Replacements in an antibody Fv directed at BolA

The target was the BolA protein from Pseudomonadota.

Target sequence: MNKHLDTKNKIEQILLTWGATKVTVTDNSHLHVGHEGAKSGGGHFAVWVQSPEFNGLSRIKSHRLVYQQLNQLFTSGAIHALEVDATS

Starting Fv, with heavy chain (HC) and light chain (LC) each numbered sequentially: VH: QVQLVQSGAEVKKPGASVKVSCKASGYTFTNYLVNWMRQAPGQGLEWMGWILPDDSEITYADKFQGRVTFTLDTSISTAYMELSRLRSDDTAVYYCARAHFWIFSPENIKWGQGTLVTVSS VL: DVVMTQSPLSLPVTLGQPASISCRSSQSLVEGNGLTFLHWYLQKPGQSPQLLIYLVKLLGWGVPDRFSGSGSGTDFTLKISRVEAEDVGVYYCMQDLDGRYTFGQGTKLEIK

A model of the two together, with the target as the first chain:
Amino acid sequence: MNKHLDTKNKIEQILLTWGATKVTVTDNSHLHVGHEGAKSGGGHFAVWVQSPEFNGLSRIKSHRLVYQQLNQLFTSGAIHALEVDATS
Amino acid sequence: QVQLVQSGAEVKKPGASVKVSCKASGYTFTNYLVNWMRQAPGQGLEWMGWILPDDSEITYADKFQGRVTFTLDTSISTAYMELSRLRSDDTAVYYCARAHFWIFSPENIKWGQGTLVTVSS
Amino acid sequence: DVVMTQSPLSLPVTLGQPASISCRSSQSLVEGNGLTFLHWYLQKPGQSPQLLIYLVKLLGWGVPDRFSGSGSGTDFTLKISRVEAEDVGVYYCMQDLDGRYTFGQGTKLEIK
């Protein structure tokens, strides 16, 4: 079973449930094989997310808002690294 | 591999300015913050601010506001820190460091080798 | 800016014994929905600082599990269950609430 596929689906589900209007998640873990993060089993993901929640926020605050929704996946180690593109 | 290569050591007189360069390689330059820190001899770390190369969003630490300027040349993946009106207590090793917005991944935190700036009268 | 205060500033420790470092912030480091933006760095002699712990308690990559972090709000602790010779250096807590970073003064850990 591909554990990173499960994580990818959870990212999508969490962000859509939170209120994103569009979410695209890319699993980039294969680009980092042999990286220390791969030893822990956590994945590298890129997420493009569209949400009106980003209106009026700086890029840093918008990215933090995305991280906040995914808190449990970071703390569990399912996500090792996350690149974010957040648009309103 | 990710590398941050800084310009060489500088000796300056009080009242002058210094400009330290930080050339990045091995990653997409516009996706990561460039932080600037310094460490005076025998002292702790001091954050000076960061710049986000993608849209040149900048934050300066309050202590350095008005004296420090961050700039970029994205065509050569290089960040610059200029500190003006130098004083003897600005003598320090100056570091650039790559970090993601969030500092949530150890692999996103890479430091340059440091640049010694000596300010002597 | 948020002021970070560490104690002790100098920490002589016998090899194999535990060590504990305290860090206090001048304001809560909790963002409204639960994340706490407190991190720990180690600067070994002659090296650049390296991340030990992020978000209070998550170990950085390759960091042995004899290191642990704890705390909440404004009070945080780094613990080493058994100090080894390679742990010598200066430990910094650092906050990045609102994208603005501040470091504690540093705690110099030495083997006595």
């Amino acid at each position: 079973m591909n554990k990173h596929l499960d994580t990818k689906n959870k990212i999508e589900q969490i962000l859509l449930t939170w209120g994103a209007t569009k979410v695209t998640v890319t699993d980039n873990s294969h680009l980092h094989v042999g990286h220390e993060g791969a030893k822990s089993g956590g994945g590298h993901f890129a997420v493009w997310v569209q949400s009106p929640e980003f209106n009026g926020l700086s890029r840093i605050k918008s990215h933090r808002l995305v991280y906040q929704q995914l808190n449990q996946l970071f703390t569990s180690g399912a996500i090792h690294a996350l690149e974010v593109d957040a648009t309103s | 591999q990710v590398q941050l290569v800084q310009s060489g050591a500088e000796v300056k007189k009080p009242g002058a300015s210094v400009k330290v360069s930080c050339k990045a390689s091995g990653y997409t330059f516009t996706n990561y913050l460039v932080n600037w820190m310094r460490q005076a001899p025998g002292q702790g770390l001091e954050w000076m601010g960061w710049i986000l190369p993608d849209d040149s969003e900048i934050t300066y630490a309050d202590k350095f506001q008005g004296r420090v300027t961050f700039t970029l040349d994205t065509s050569i993946s290089t960040a610059y820190m200029e500190l003006s009106r130098l004083r003897s207590d600005d003598t320090a090793v100056y570091y650039c460091a790559r970090a993601h917005f969030w500092i949530f991944s150890p692999e996103n935190i890479k430091w340059g080798q440091g640049t010694l700036v000596t300010v002597s009268s | 800016d948020v002021v970070m205060t560490q104690s002790p500033l100098s920490l002589p420790v016998t090899l194999g014994q535990p060590a504990s470092i305290s860090c206090r912030s001048s304001q809560s480091l909790v963002e409204g929905n639960g994340l706490t933006f407190l991190h720990w760095y180690l600067q070994k002699p002659g090296q650049s600082p390296q991340l030990l712990i992020y978000l209070v308690k998550l170990l950085g990559w390759g960091v042995p599990d004899r290191f642990s972090g704890s705390g909440s709000g404004t009070d945080f602790t780094l613990k080493i269950s058994r100090v080894e010779a390679e742990d010598v250096g200066v430990y910094y807590c650092m906050q990045d609430l609102d994208g603005r970073y501040t470091f504690g003064q540093g705690t110099k850990l030495e083997i006595k």

All structures and binding changes came from computational modelling of the interface, and none was measured.

1. I'd call HC Pro106 to Asp a predicted winner for binding the target. Proline at this CDR-H3 position had no consistent partner, whereas aspartate hydrogen-bonded to target His44 and lay against both His44 and His80. A carboxylate plausibly suited these histidines because it can accept hydrogen bonds that a proline ring cannot. HC His100 also gained contact with target Glu83, and LC Leu59 a backbone hydrogen bond to target His80. This mutant became the parent sequence.

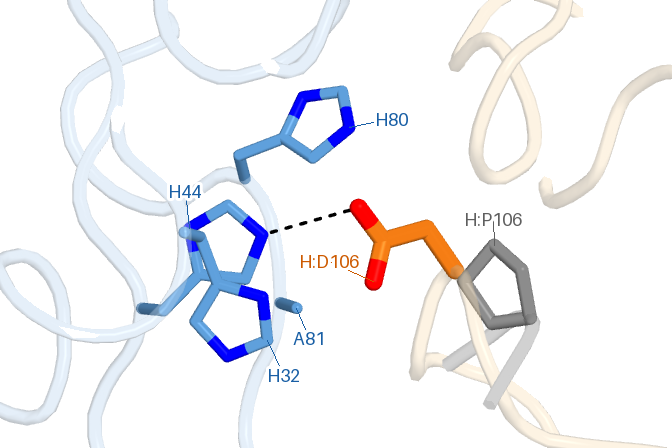
HC Pro106 to Asp near target His32, His44, His80 and Ala81, with the old binder laid onto the new pose (old side chain gray, new orange, target residues blue). Throughout, dashed lines are the polar contacts of just the one model drawn; some don't hold up in repeat predictions, and the text doesn't count them.

2. Versus the parent sequence, the HC Phe104 to Leu mutant was predicted to be about an equally good binder. Both CDR-H3 residues rested on target Tyr67 and shared a main-chain hydrogen bond with target Leu82, suggesting that an aliphatic side chain could stand in for the ring. The parent sequence stayed as it was.

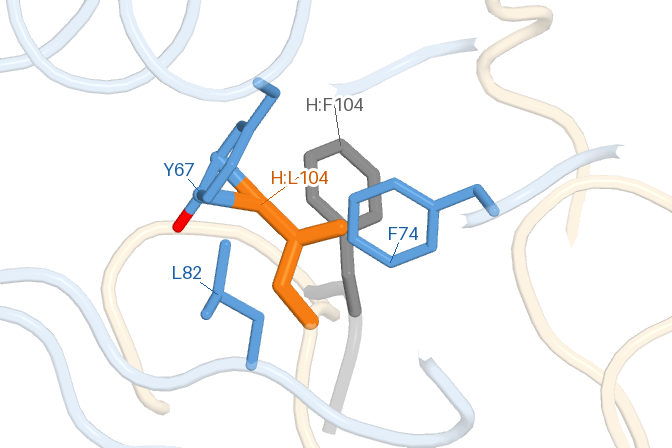
HC Phe104 to Leu, with target Tyr67, Phe74 and Leu82.

3. The mutant combining LC Leu58 to Glu and LC Asp96 to Thr showed far poorer predicted binding and was dropped. Leu58 had only grazed target Phe74 and His80, while Asp96 in CDR-L3 had held target Arg64 through a salt bridge and a backbone hydrogen bond. The mutant could not be placed reliably on the target. Removing the charge pair was a plausible cause, though neither replacement was tested alone.

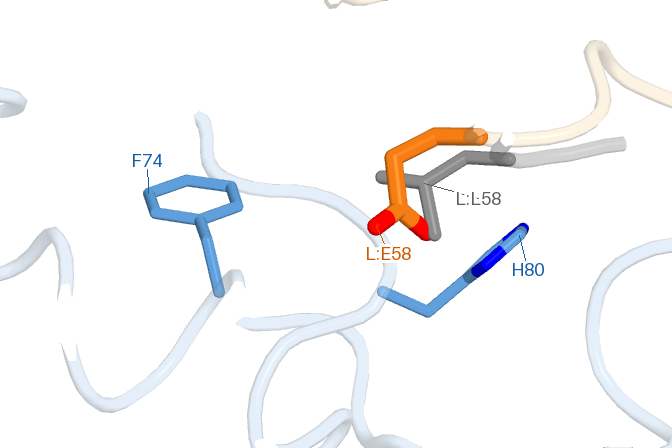
LC Leu58 to Glu, with target Phe74 and His80.

4. I'd call LC Leu59 to His neutral for predicted binding. The backbone hydrogen bond from this CDR-L2 position to target His80 gave way to a marginal contact, so that bond probably contributed little. The replacement was not kept.

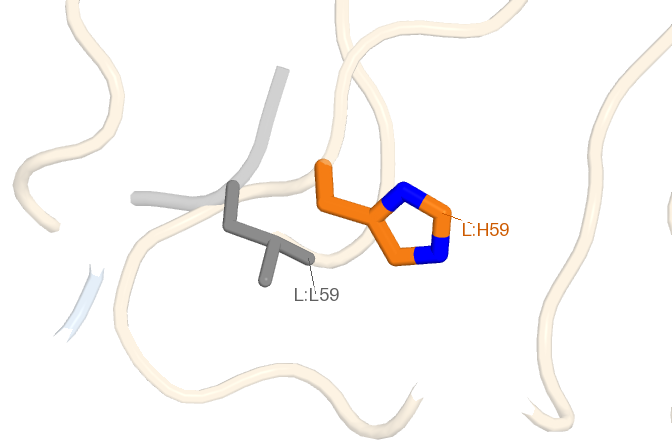
LC Leu59 to His, with no target residue near enough to draw.

5. Against the parent sequence, the LC Gly99 to Arg mutant was modelled as the weaker binder. This CDR-L3 glycine had just reached target Arg64, and with arginine no dependable binding geometry emerged. A bulky cation beside another arginine may have brought both crowding and repulsion. Glycine was retained.

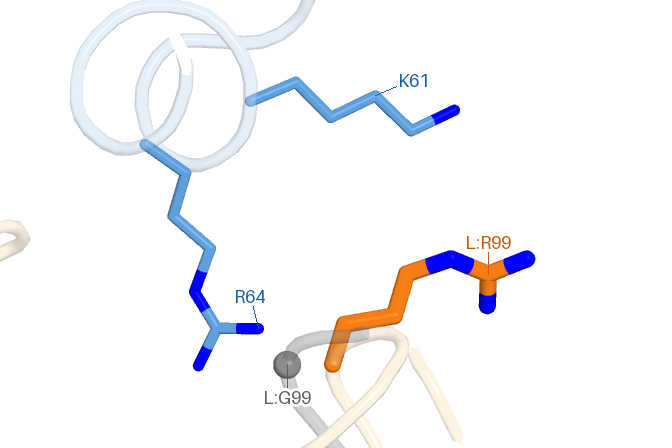
LC Gly99 to Arg, with target Lys61 and Arg64.

6. The mutant carrying HC Asp54 to Trp and HC Asp106 to Asn showed poorer computed binding and was set aside. In CDR-H2, tryptophan still lay against target Arg59 but could not reproduce the salt bridge, while Asn106 lost the hold on target His44 and His80. The Fv shifted, and LC contacts with target Phe74 and His80 disappeared. Either missing carboxylate, or the added bulk, could have been responsible.

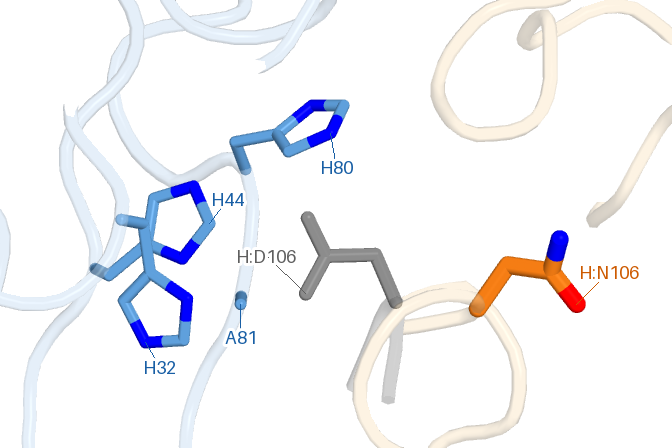
HC Asp106 to Asn, with target His32, His44, His80 and Ala81.

7. LC Asn33 to Ser came out neutral for predicted binding. Serine preserved the backbone hydrogen bond from CDR-L1 to target Asn71, which presumably did not need a particular side chain. It also touched target Gln68, to no evident benefit, and asparagine stayed.

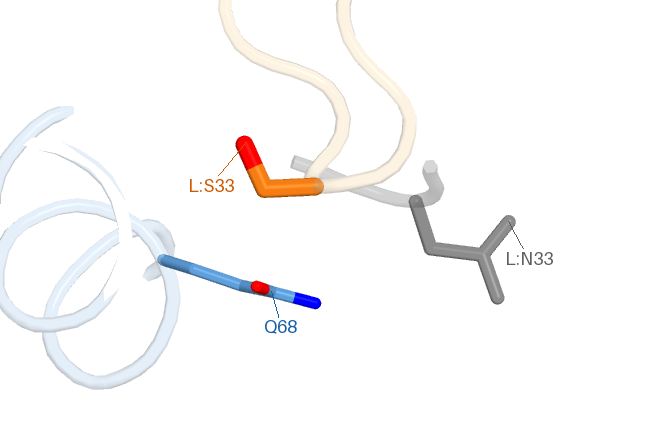
LC Asn33 to Ser, with target Gln68.

8. Versus the parent sequence, the mutant with HC Trp102 to Lys, LC Leu35 to Met and LC Phe37 to Trp was predicted to be the stronger binder. Trp102 had spread over target His63, Tyr67, Glu83 and Val84; lysine stayed against His63 and formed a main-chain hydrogen bond with Val84. In CDR-L1, Met35 kept target Tyr67 and Asn71 and exchanged Phe74 for Gln68, while Trp37 covered target Arg64 as phenylalanine had.

HC Phe101 gained backbone hydrogen bonds to target His63 and Tyr67, and HC Ile103 took over from HC His100 against target Glu83, although hydrogen bonds to target His44 and His80 were lost. A slimmer residue at HC 102 may have let the loop settle along the target strand, but the three effects could not be separated. All three replacements entered the parent sequence.

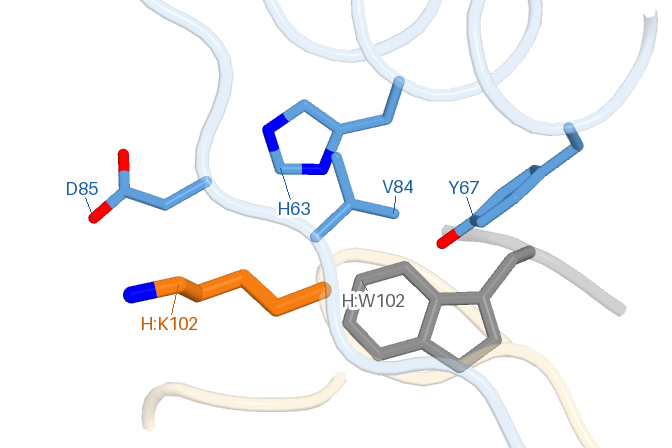
HC Trp102 to Lys near target His63, Tyr67, Val84 and Asp85, with the old binder laid onto the new pose.

9. The HC Phe101 to Leu and LC Gly34 to Gln mutant showed poorer modelled binding and was discarded. Leucine kept target Arg59 and His63 but lost Ile60 and the backbone hydrogen bond to Tyr67. HC Glu107 also lost its bond to target His35. LC position 34 only brushed target Asn71 in either form, so I suspected the missing ring without being able to isolate it.

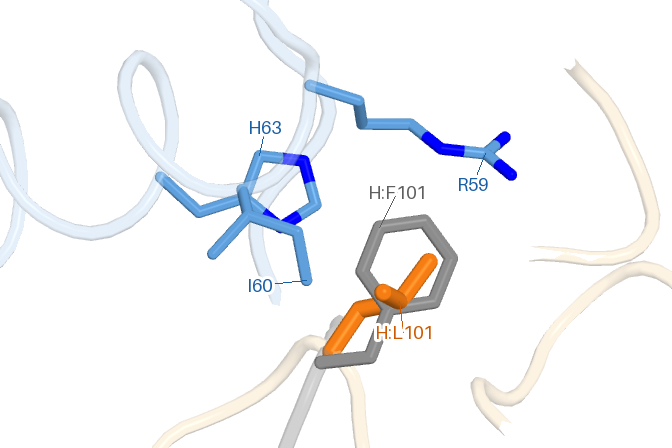
HC Phe101 to Leu, with target Arg59, Ile60 and His63.

10. I'd call LC Leu58 to Thr with LC Leu59 to Val a predicted loser for binding. Leu58 had by now settled against target Phe74 and Thr75, which the shorter, more polar threonine failed to engage. Position 59 had no lasting contact before or after. Farther away, LC Glu31 lost target Arg64 and Gln68, and HC Phe101 its bond to target Tyr67. Reduced hydrophobic contact may have loosened the fit. Neither replacement was kept.

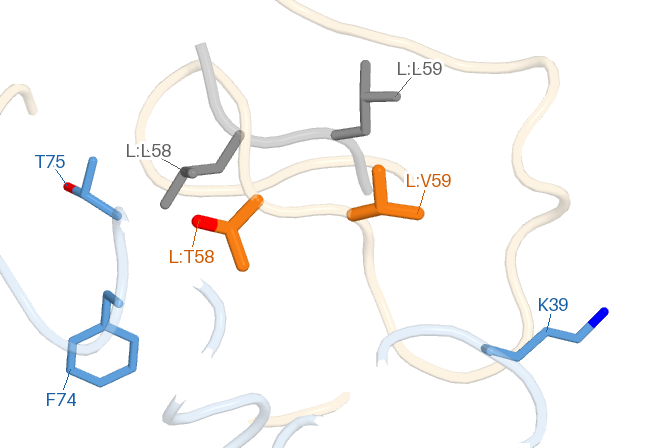
LC Leu58 to Thr and LC Leu59 to Val, with target Lys39, Phe74 and Thr75.

11. Compared with the parent sequence, the HC Phe101 to Trp and LC Leu58 to Tyr mutant was expected to bind more weakly. Like leucine before it, Trp101 lost target Ile60 and the backbone bond to Tyr67. Tyr58 merely skimmed target Phe74 and Thr75. The larger side chains apparently fitted less well at one or both sites, and neither was carried forward.

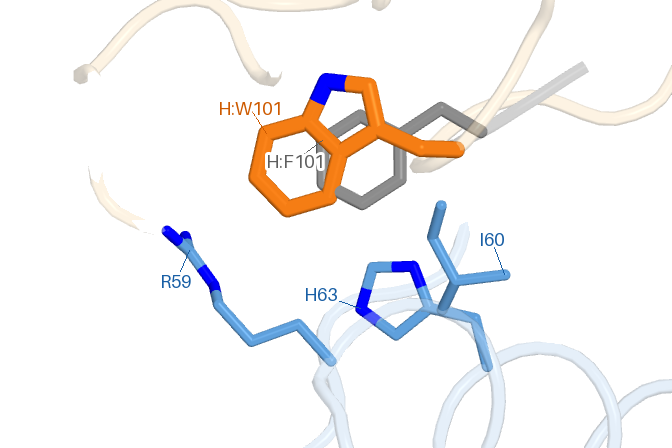
HC Phe101 to Trp, with target Arg59, Ile60 and His63.

12. The HC Phe104 to Leu and HC Ile109 to Val mutant showed better predicted binding and became the parent sequence. Leu104 preserved the contacts with target Tyr67, Phe74 and Leu82, position 109 had no regular partner in either form, and HC Ile103 gained a backbone hydrogen bond to target Tyr67. Leu104 alone had been neutral in mutant 2, so the gain could have reflected Val109, the pairing, or the surroundings altered since then.

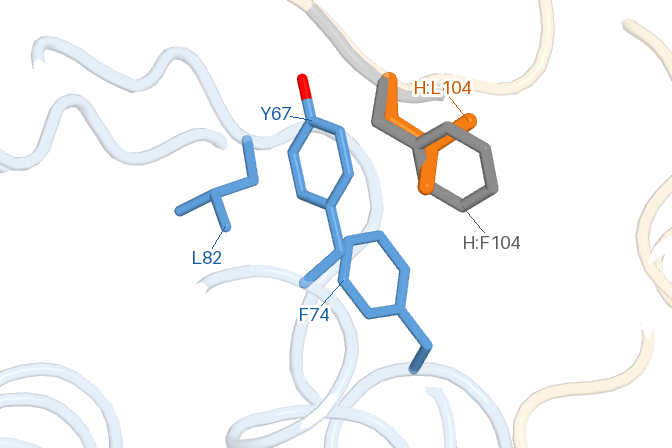
HC Phe104 to Leu, with target Tyr67, Phe74 and Leu82.

13. I'd call HC Leu52 to Asp with LC Met35 to Arg a loser for predicted binding, by a wide margin. In CDR-H2, position 52 left target Ile60 for a hydrogen bond to Ser58 and a salt bridge with Lys61. Arg35 hydrogen-bonded to target Asn71, where methionine had lain across Tyr67, Gln68 and Asn71. The Fv moved, gaining some contacts but pulling HC Trp50 off target Ile60 and HC Phe101 off target Arg59. The new polar bonds seemingly did not repay the lost packing, and the mutant was dropped.

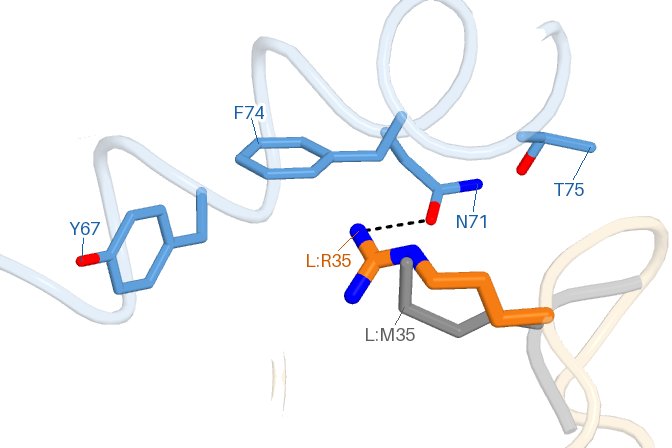
LC Met35 to Arg near target Tyr67, Asn71, Phe74 and Thr75, with the old binder laid onto the new pose.

14. Versus the parent sequence, the mutant with HC Ser56 to Gln, HC Ile103 to His and LC Trp37 to Gln was computed to be a far weaker binder. Ser56 had made no persistent contact, but Ile103 had engaged target Tyr67 and Glu83, and Trp37 had covered target Arg64. Those two replacements seemed the likelier causes, though the modelled complex was too uncertain to tell. None was kept.

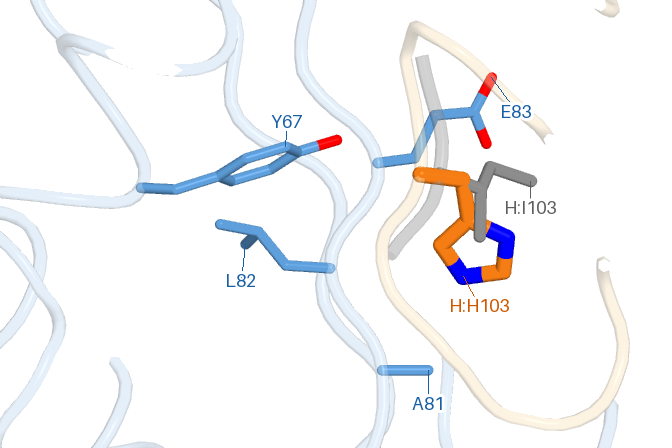
HC Ile103 to His, with target Tyr67, Ala81, Leu82 and Glu83.

15. The HC Ile103 to Pro and LC Met35 to Lys mutant showed much poorer predicted binding and was rejected. It gave no trustworthy arrangement to inspect. Proline restricts the backbone and lacks an amide hydrogen, which may have disrupted a stretch bonded to target Tyr67, Leu82 and Val84. Lysine, like arginine earlier, also put a charge where methionine had rested on the target helix.

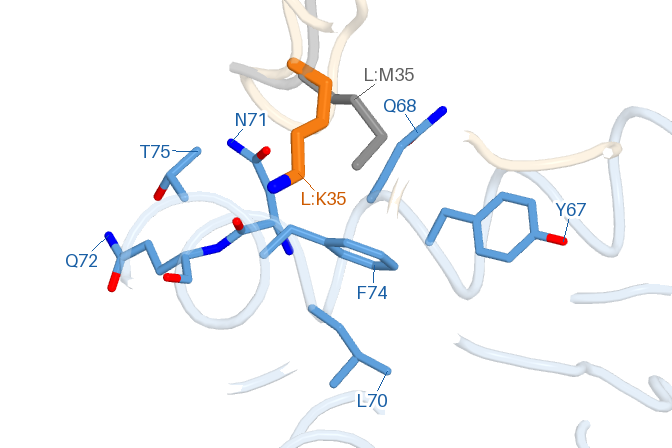
LC Met35 to Lys near target Tyr67, Gln68, Asn71 and Phe74, with the mutant laid onto the earlier pose.

16. I'd call HC Asn31 to Lys a heavy loser for modelled binding. This CDR-H1 asparagine had only glanced off target Glu83, and lysine found no stable partner. HC Leu52 lost target Ile60, and HC Phe101 its backbone bond to target His63, but the local contacts did not explain so large a drop. Asparagine was retained.

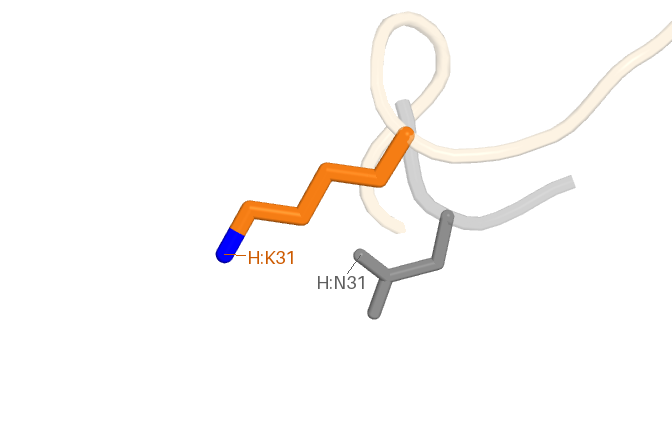
HC Asn31 to Lys, with the old binder laid onto the new pose and no target residue near enough to draw.

17. Against the parent sequence, the LC Leu97 to Gln mutant was predicted to be the stronger binder. The backbone hydrogen bond from this CDR-L3 position to target Arg64 faded to a light touch. LC Asn33 gained a backbone bond to target Asn71, while LC Glu31 left target Gln68. These exchanges did not clearly explain the gain, which may have been indirect. The replacement was kept.

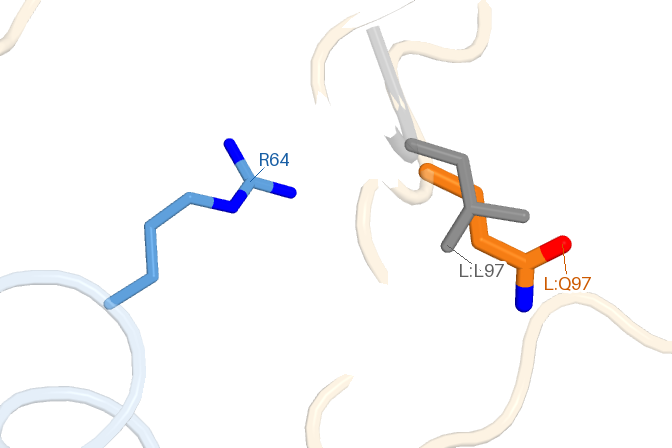
LC Leu97 to Gln, with target Arg64.

Mutant 17 was the best design overall, with a confidently modelled interface and far better predicted binding than the start. It carried HC Trp102 to Lys, Phe104 to Leu, Pro106 to Asp and Ile109 to Val, together with LC Leu35 to Met, Phe37 to Trp and Leu97 to Gln.

Final sequence: VH: QVQLVQSGAEVKKPGASVKVSCKASGYTFTNYLVNWMRQAPGQGLEWMGWILPDDSEITYADKFQGRVTFTLDTSISTAYMELSRLRSDDTAVYYCARAHFKILSDENVKWGQGTLVTVSS VL: DVVMTQSPLSLPVTLGQPASISCRSSQSLVEGNGMTWLHWYLQKPGQSPQLLIYLVKLLGWGVPDRFSGSGSGTDFTLKISRVEAEDVGVYYCMQDQDGRYTFGQGTKLEIK

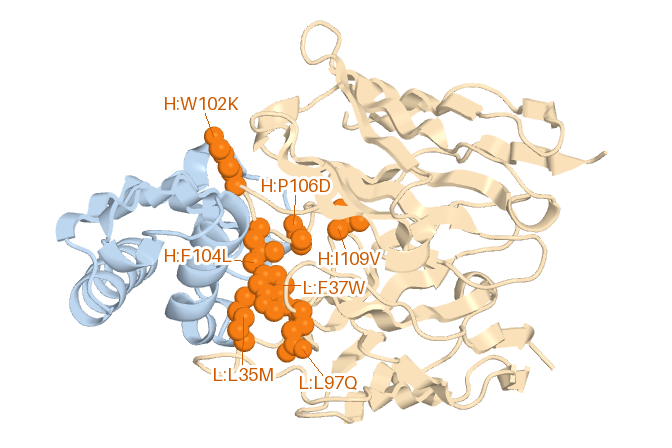
The whole final complex, with the target pale blue, the binder pale orange and side chains that differ from the start as orange spheres.

The predictions favored a CDR-H3 whose backbone at HC 101 to 104 bonded to target Tyr67 and paired with the strand at Leu82 and Val84. They preferred phenylalanine at HC 101, against target Arg59, Ile60 and His63, and hydrophobic residues at HC 103 and 104, where leucine sufficed at the latter. Lysine was accommodated at HC 102 despite nearby target Arg59. Acidic side chains suited the target's histidines and arginine: HC Asp106, beneficial on its own, met His80, HC Glu107 met His35, and LC Asp96 met Arg64.

Around this core, the favored designs kept nonpolar packing: HC Trp50 and Leu52 on target Ile60, LC Met35 on target Tyr67, an aromatic ring at LC 37 on target Arg64, and LC Leu58 on target Phe74. Glutamine was preferred at LC 97 despite little direct contact.

The predictions argued directly against lysine at HC 31 and arginine at LC 99. On the less certain evidence of combined replacements, they also disfavored resizing HC Phe101, putting proline or histidine at HC 103, removing interface aspartates, and exchanging the nonpolar contacts for polar or charged side chains.